Researcher: The target is a YdhR family protein from Bradyrhizobium, with this sequence: MITAVVRYKLPPQIDYAACREHFHKIAPDFREVTGLISKHFIWSENGWAGGVYQWERIEDAKAFYTGPWLEGIIQRYGMKPQIDFYEVFAVTDNTRGKIELFKETVASKWL

The starting minibinder is: SEEELLREVERVYEELLGRPPDPEIRELKRSQYERFRERGLSEEEIYARLREPIEVMAEARKQQ

A model of the two together, with the target as the first chain:
Amino acid sequence: MITAVVRYKLPPQIDYAACREHFHKIAPDFREVTGLISKHFIWSENGWAGGVYQWERIEDAKAFYTGPWLEGIIQRYGMKPQIDFYEVFAVTDNTRGKIELFKETVASKWL
Amino acid sequence: SEEELLREVERVYEELLGRPPDPEIRELKRSQYERFRERGLSEEEIYARLREPIEVMAEARKQQ
Repeated sequence: MITAVVRYKLPPQIDYAACREHFHKIAPDFREVTGLISKHFIWSENGWAGGVYQWERIEDAKAFYTGPWLEGIIQRYGMKPQIDFYEVFAVTDNTRGKIELFKETVASKWL
Repeated sequence: SEEELLREVERVYEELLGRPPDPEIRELKRSQYERFRERGLSEEEIYARLREPIEVMAEARKQQ
């Protein structure tokens, strides 16, 4: 499991309400993304926005972030997104009463 | 005008990226134009703001 943290700076014409409205509009489309487990659409009062993604595999994440999504981000926000990948070692999900422990490392596949 | 400016932006898009924009990108550019007009930007300022992301995308493709 891979966590991706994606961030970009909101340009002046996109305020809080516009950002929220857009994220509400697009969130359902992410049901169709191969290998995506979940995405939180995020906004910060420091003027940055983005998403926190949970992916099944790094290859699914890389295919998504280098595909049509990338141009959409650049054209909307005027900058390349900042993307950081994290290998997930454990998950505590109190809503579902689940604990998952991961033994496999994927770090060599990223390098 | 809106149509003239968006036509020029599309021409630049095709020149720099080698294909016409998808309908979604075309609609985004129109929406951005209308938003910038509401904010009182000049045609010249709007053109610069619509063109710059295309240049950023073209540069990003070179790094892939």

Modeller: All the structures and effects on binding that follow come from computer prediction, not from laboratory measurement.

Researcher: What does L28R do? The binder's Leu28, in helix 2, rests against the target's Gln75 and Arg76.

Modeller: The modelled interaction gets much weaker, and the binder has no reliable placement. A positive charge beside the target's Arg76 is probably a poor substitute for a nonpolar contact.

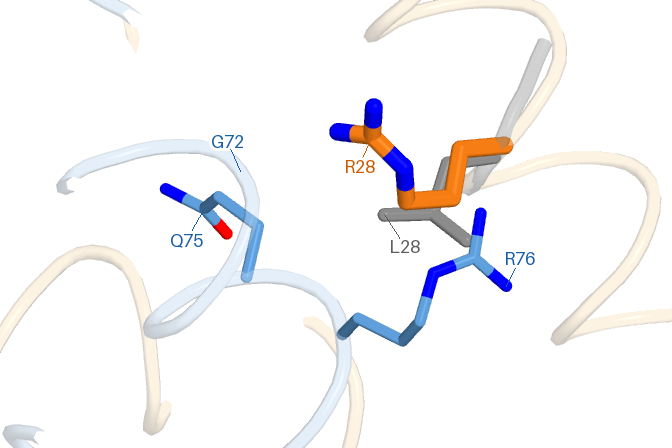
L28R near the target's Gly72, Gln75 and Arg76, with the old side chain gray, the new one orange and target residues blue. These views use one predicted model apiece and draw its polar contacts as dashes; the discussion ignores those that don't recur across predictions.

Researcher: And K29M? Lys29, next along that helix, hydrogen-bonds to the target's Gln75.

Modeller: This mutant comes out far behind in the prediction, with no dependable binding position. Methionine has a similar length but lacks the charged amino tip, so that tip seems to matter.

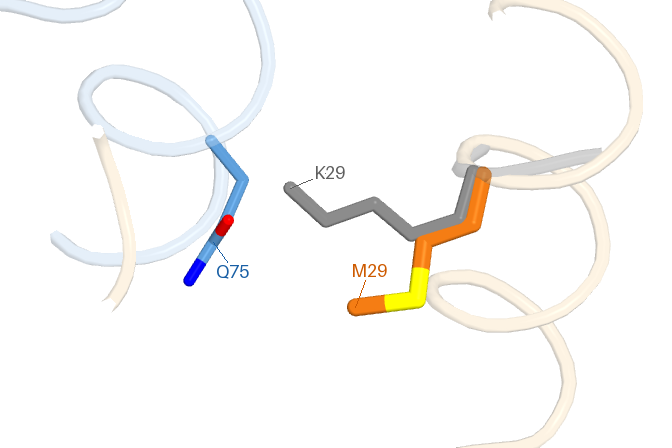
K29M beside the target's Gln75.

Researcher: How about R19L/R35K/R49M? The binder's loop residue Arg19 forms a salt bridge with the target's Glu71. Arg35, in helix 2, lies against the target's Gln13 and hydrogen-bonds to its backbone. Arg49, in helix 3, has no lasting target contact.

Modeller: Together they are expected to reduce affinity sharply. The complex is too uncertain to read contacts from, and no single change can be blamed.

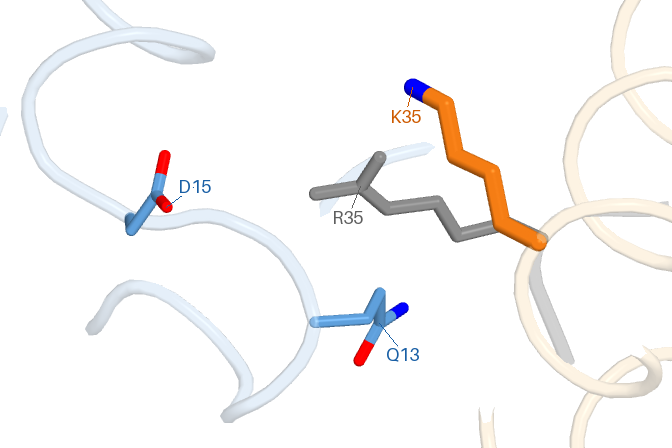
R35K near the target's Gln13 and Asp15.

Researcher: What happens with R35W/V56I? Arg35 has those contacts with the target's Gln13, while Val56, in helix 3, touches the target's Ile74 and Met79.

Modeller: The modelled interaction gets stronger, making this the best design so far. Trp35 loses the hydrogen bond but covers the target's Pro12 and Gln13, and Ile56 touches only Ile74. The binder's Pro53 and Met57 also reach Ile74 and Leu70 respectively, while its Phe36 leaves Gln13. Better nonpolar contact may explain the gain, though either change could be responsible.

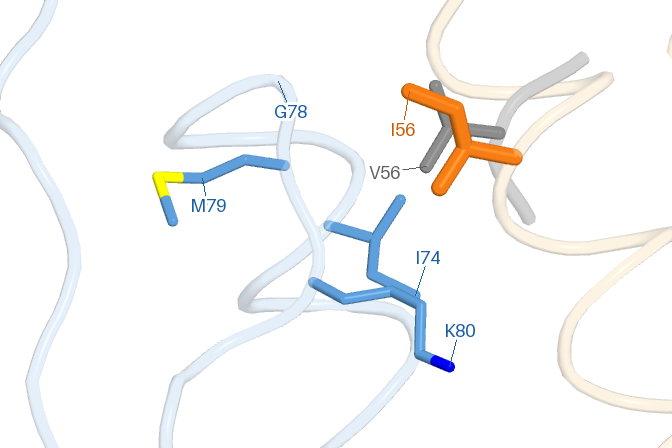
V56I among the target's Ile74, Gly78, Met79 and Lys80.

Researcher: From that design, what about R19A, at the arginine paired with the target's Glu71?

Modeller: Predicted affinity is about the same, so the change is not kept. Ala19 no longer reaches the target, but the binder's Arg61 forms its own salt bridge with Glu71, which may compensate.

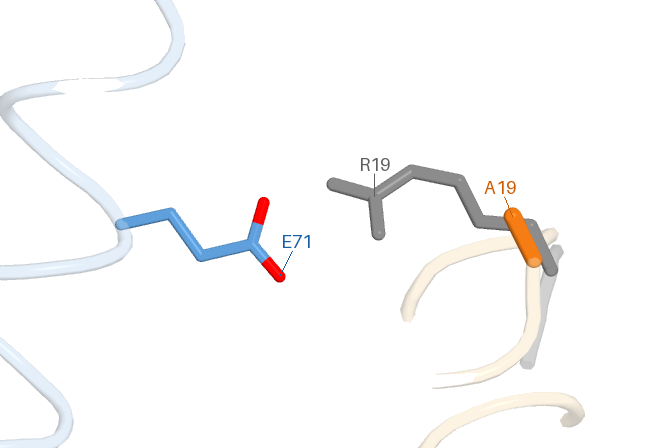
R19A with the target's Glu71.

Researcher: And D22R? Asp22 sits in a binder loop without any consistent target contact.

Modeller: It comes out ahead in the prediction and joins the best design so far. Arg22 forms a salt bridge with the target's Glu71, leans on Pro68 and hydrogen-bonds to that proline's backbone. The binder's Tyr13 also gains contact with Gln75. A long, positive side chain plausibly suits the neighborhood of Glu71 better than a short, negative one.

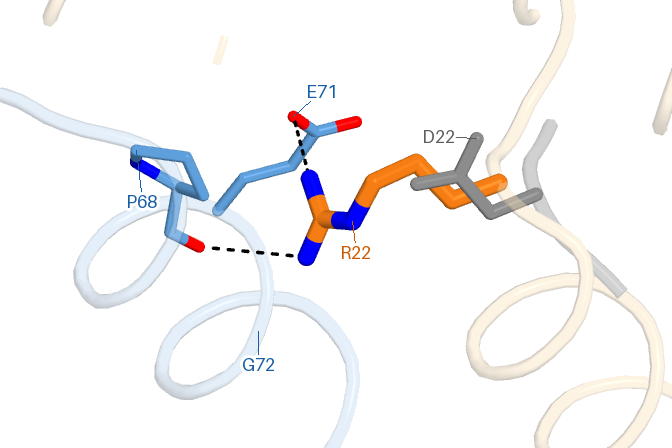
D22R near the target's Pro68, Glu71 and Gly72.

Researcher: What about E8R/P53R? Glu8, in helix 1, doesn't engage the target. Pro53, in helix 3, nestles against the target's Ile74, Gln75 and Gly78, and its backbone hydrogen-bonds to Gln75.

Modeller: The modelled interaction gets far weaker, and no trustworthy arrangement emerges. Losing proline's compact fit is a possible cause, but this mutant cannot separate the changes.

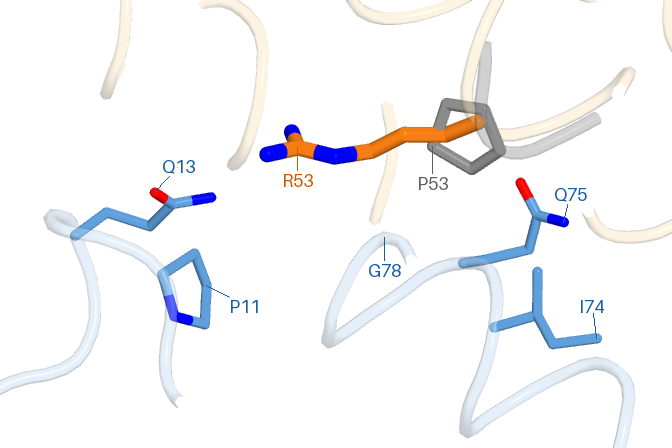
P53R near the target's Ile74, Gln75 and Gly78.

Researcher: How does K29Y fare? Lys29 now both touches the target's Gln75 and hydrogen-bonds to it.

Modeller: A large drop in affinity is expected. Tyr29 still hydrogen-bonds to Gln75, though it no longer lies snugly against it. Taken with the methionine result, this suggests that neither a flexible chain nor a hydrogen bond is enough alone. Lysine offers both, plus a charge.

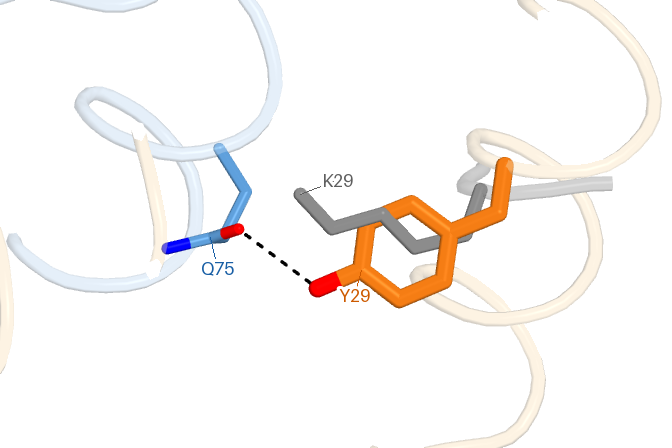
K29Y beside the target's Gln75.

Researcher: And R19M/P53E/I56M? On the target, Arg19 pairs with Glu71, Pro53 meets Ile74, Gln75 and Gly78, and Ile56 touches Ile74.

Modeller: That combination falls far behind in the prediction, leaving the binder's position unresolved. Since position 19 tolerates alanine, the helix 3 changes are the likelier culprits, perhaps by disturbing the nonpolar contact around Ile74.

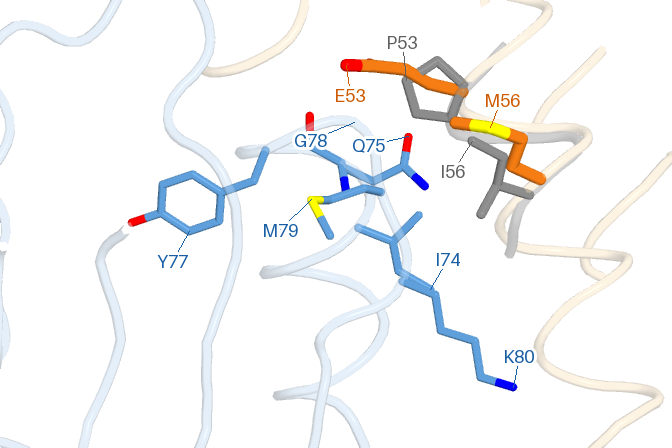
P53E/I56M near the target's Ile74, Gln75, Gly78 and Met79.

Researcher: What does M57L do? Met57, in helix 3, lies across the target's Leu70, Glu71 and Ile74.

Modeller: The modelled interaction is essentially unchanged, and methionine stays. Leu57 keeps Glu71 and Ile74 but not Leu70. The binder's Arg61 gains a hydrogen bond to the backbone of the target's Thr66, while its Gln63 loses one to Lys80. These exchanges may roughly cancel.

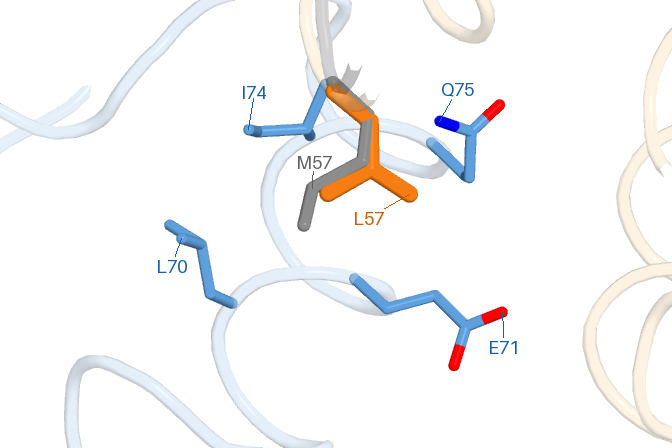
M57L with the target's Leu70, Glu71, Ile74 and Gln75.

Researcher: What about Y13W/R19Y/M57L? Tyr13, in helix 1, touches the target's Glu71 and Gln75 and hydrogen-bonds to Glu71. Arg19 has its salt bridge, and Met57 the contacts just described.

Modeller: This mutant is expected to enhance affinity, and all three changes enter the best design so far. Trp13 contacts Glu71 and Gln75 without the hydrogen bond, Tyr19 lies against Glu71 and hydrogen-bonds to it, and Leu57 touches Glu71 and Ile74. The binder's Arg61 adds a salt bridge to Glu71 and hydrogen bonds to the backbone of the target's Thr66 and Gly67. M57L is neutral alone, so the aromatic rings may help by enclosing Glu71, though their separate effects are unknown.

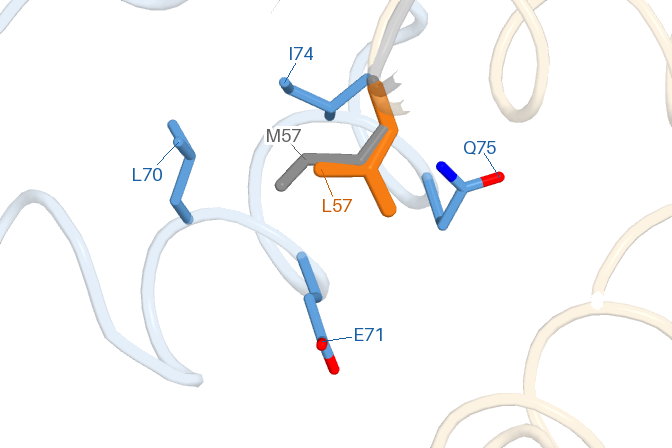
M57L near the target's Leu70, Glu71, Ile74 and Gln75.

Researcher: And L57H, where leucine now meets the target's Glu71 and Ile74?

Modeller: The modelled interaction gets much weaker, with no convincing docked structure. Methionine and leucine both serve here, so histidine's rigid, polar ring probably fits poorly against Ile74.

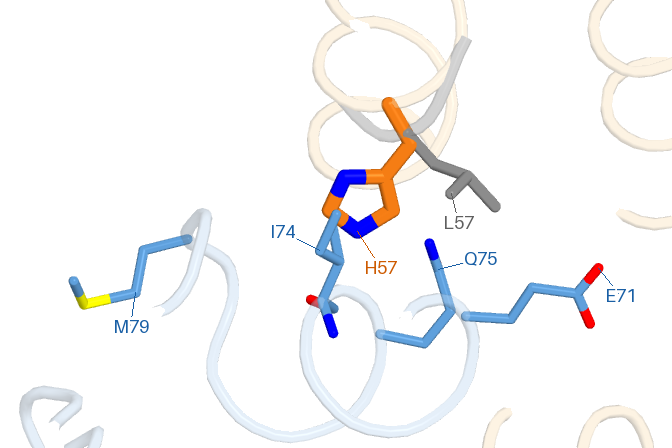
L57H near the target's Glu71, Ile74, Gln75 and Met79.

Researcher: How about Q32E/R61E? Gln32, in helix 2, hydrogen-bonds to the backbone of the target's Gln75. Arg61, in helix 3, engages the target's Thr66, Gly67 and Glu71.

Modeller: The pair is expected to reduce affinity greatly. Neither glutamate holds on to the target, the binder shifts, and its Lys29 and Ala60 lose close contact with Gln75 and Lys80 respectively. Glutamate cannot donate hydrogen bonds to backbone carbonyls, and at position 61 it would repel Glu71, so both changes may contribute.

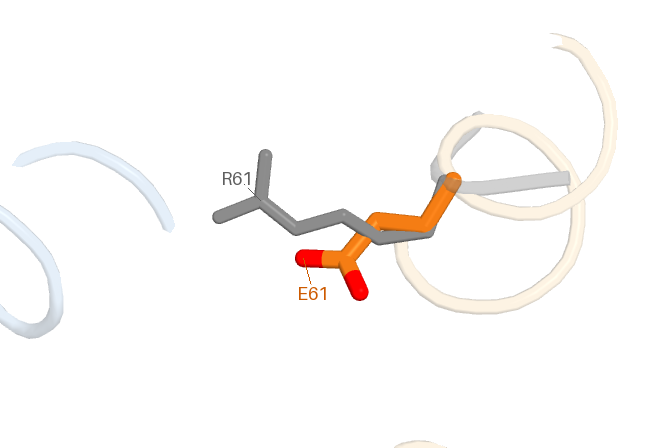
Close-up of R61E, with no target residue drawn.

Researcher: What happens with I25M/A60F? Ile25, in helix 2, touches the target's Gln75, and Ala60, in helix 3, touches its Lys80.

Modeller: It comes out a long way behind in the prediction. Both contacts survive, and Met25 also reaches the target's Gly72 while Phe60 reaches Leu70. However, the binder's Arg61 loses its hydrogen bonds to Thr66 and Gly67, and its Gln64 leaves Thr66. The added bulk may push that end of the binder away.

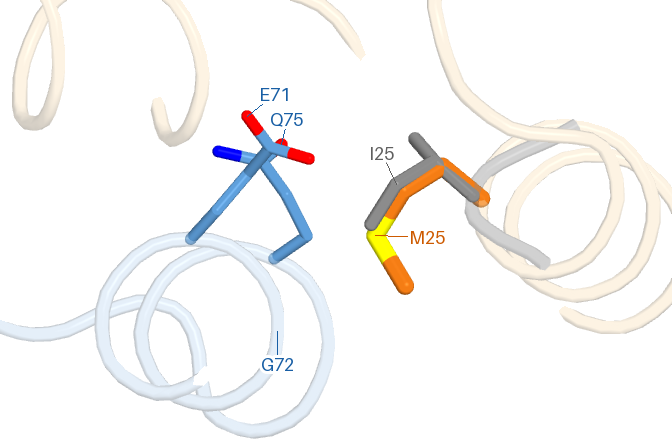
I25M near the target's Glu71, Gly72 and Gln75.

Researcher: And K29L/L57K/A60M? On the target, Lys29 hydrogen-bonds to Gln75, Leu57 meets Glu71 and Ile74, and Ala60 touches Lys80.

Modeller: Here the modelled interaction gets far weaker. Leu29 touches Gln75 but cannot hydrogen-bond through its side chain, Lys57 keeps leucine's neighbors, and Met60 adds Ile74. The binder's Leu50 gains a backbone hydrogen bond to Gln75, but Pro53 loses its own, Ile25 leaves Gln75 and Arg61 releases Thr66. A disturbed fit around Gln75 could be responsible, as could placing a charge beside Ile74.

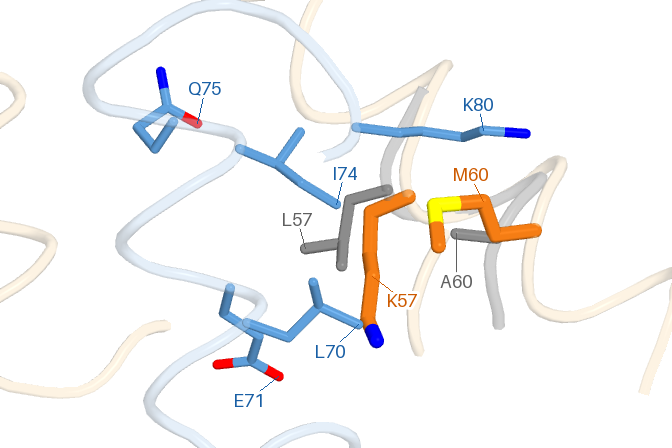
L57K/A60M among the target's Leu70, Glu71, Ile74, Gln75 and Lys80.

Researcher: What about P53R alone, replacing the proline that sits against the target's Ile74, Gln75 and Gly78?

Modeller: It is expected to reduce affinity. Arg53 keeps the Gln75 and Gly78 contacts and adds hydrogen bonds to the backbone of the target's Gln75 and Arg76, but loses Ile74. The new bonds apparently don't repay the loss of proline's rigid, nonpolar fit.

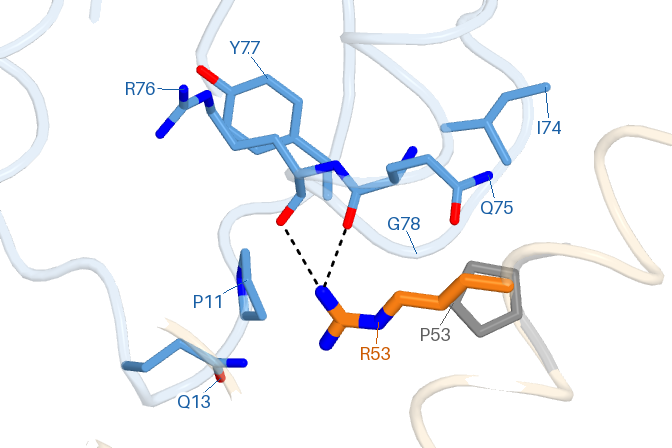
P53R near the target's Ile74, Gln75, Arg76 and Gly78.

Researcher: And K29Q/Q32A? Lys29 and Gln32 both hydrogen-bond to the target's Gln75, the latter to its backbone.

Modeller: The mutant comes out behind in the prediction. Gln29 touches Gln75 without a hydrogen bond, Ala32 falls short of the target, and the binder's Pro53 loses its backbone bond to Gln75. Dismantling that network is the likely cost, though each change's share is unknown.

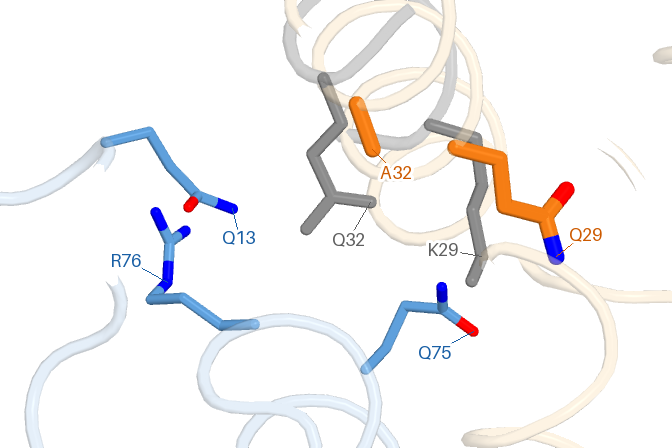
K29Q/Q32A near the target's Gln13, Gln75 and Arg76.

Researcher: Which design is best overall?

Modeller: The one carrying Y13W/R19Y/D22R/R35W/V56I/M57L. It comes out far ahead of the start in the prediction, and its interface is modelled with confidence. Its sequence is: SEEELLREVERVWEELLGYPPRPEIRELKRSQYEWFRERGLSEEEIYARLREPIEILAEARKQQ

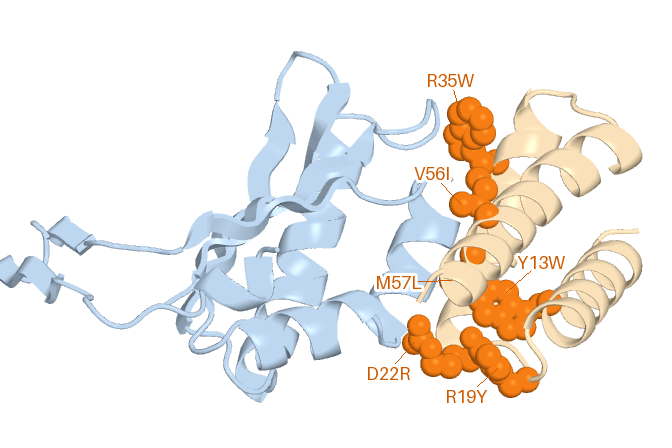
The final complex, with the target pale blue, the binder pale orange and side chains that differ from the start as orange spheres.

Researcher: So what does this target want from a binder?

Modeller: The predictions favor a binder that surrounds Glu71, Ile74 and Gln75 on one target helix. Around Glu71, they favor positive side chains at binder positions 22 and 61, which also reach the target's backbone, alongside aromatic rings at 13 and 19. For Gln75, they favor hydrogen bonds from the binder's Lys29 and Gln32, with Ile25 and Leu28 close by. For Ile74, they favor proline at 53 and aliphatic side chains at 56 and 57. Tryptophan at 35 covers the target's Pro12 and Gln13, although its benefit appears only together with Ile56.

The predictions argue against replacing the binder's Lys29 or Pro53, and against arginine at 28 or histidine at 57. Glutamates at 32 and 61 and larger residues at 60 also look unfavorable, but that evidence comes only from combined changes.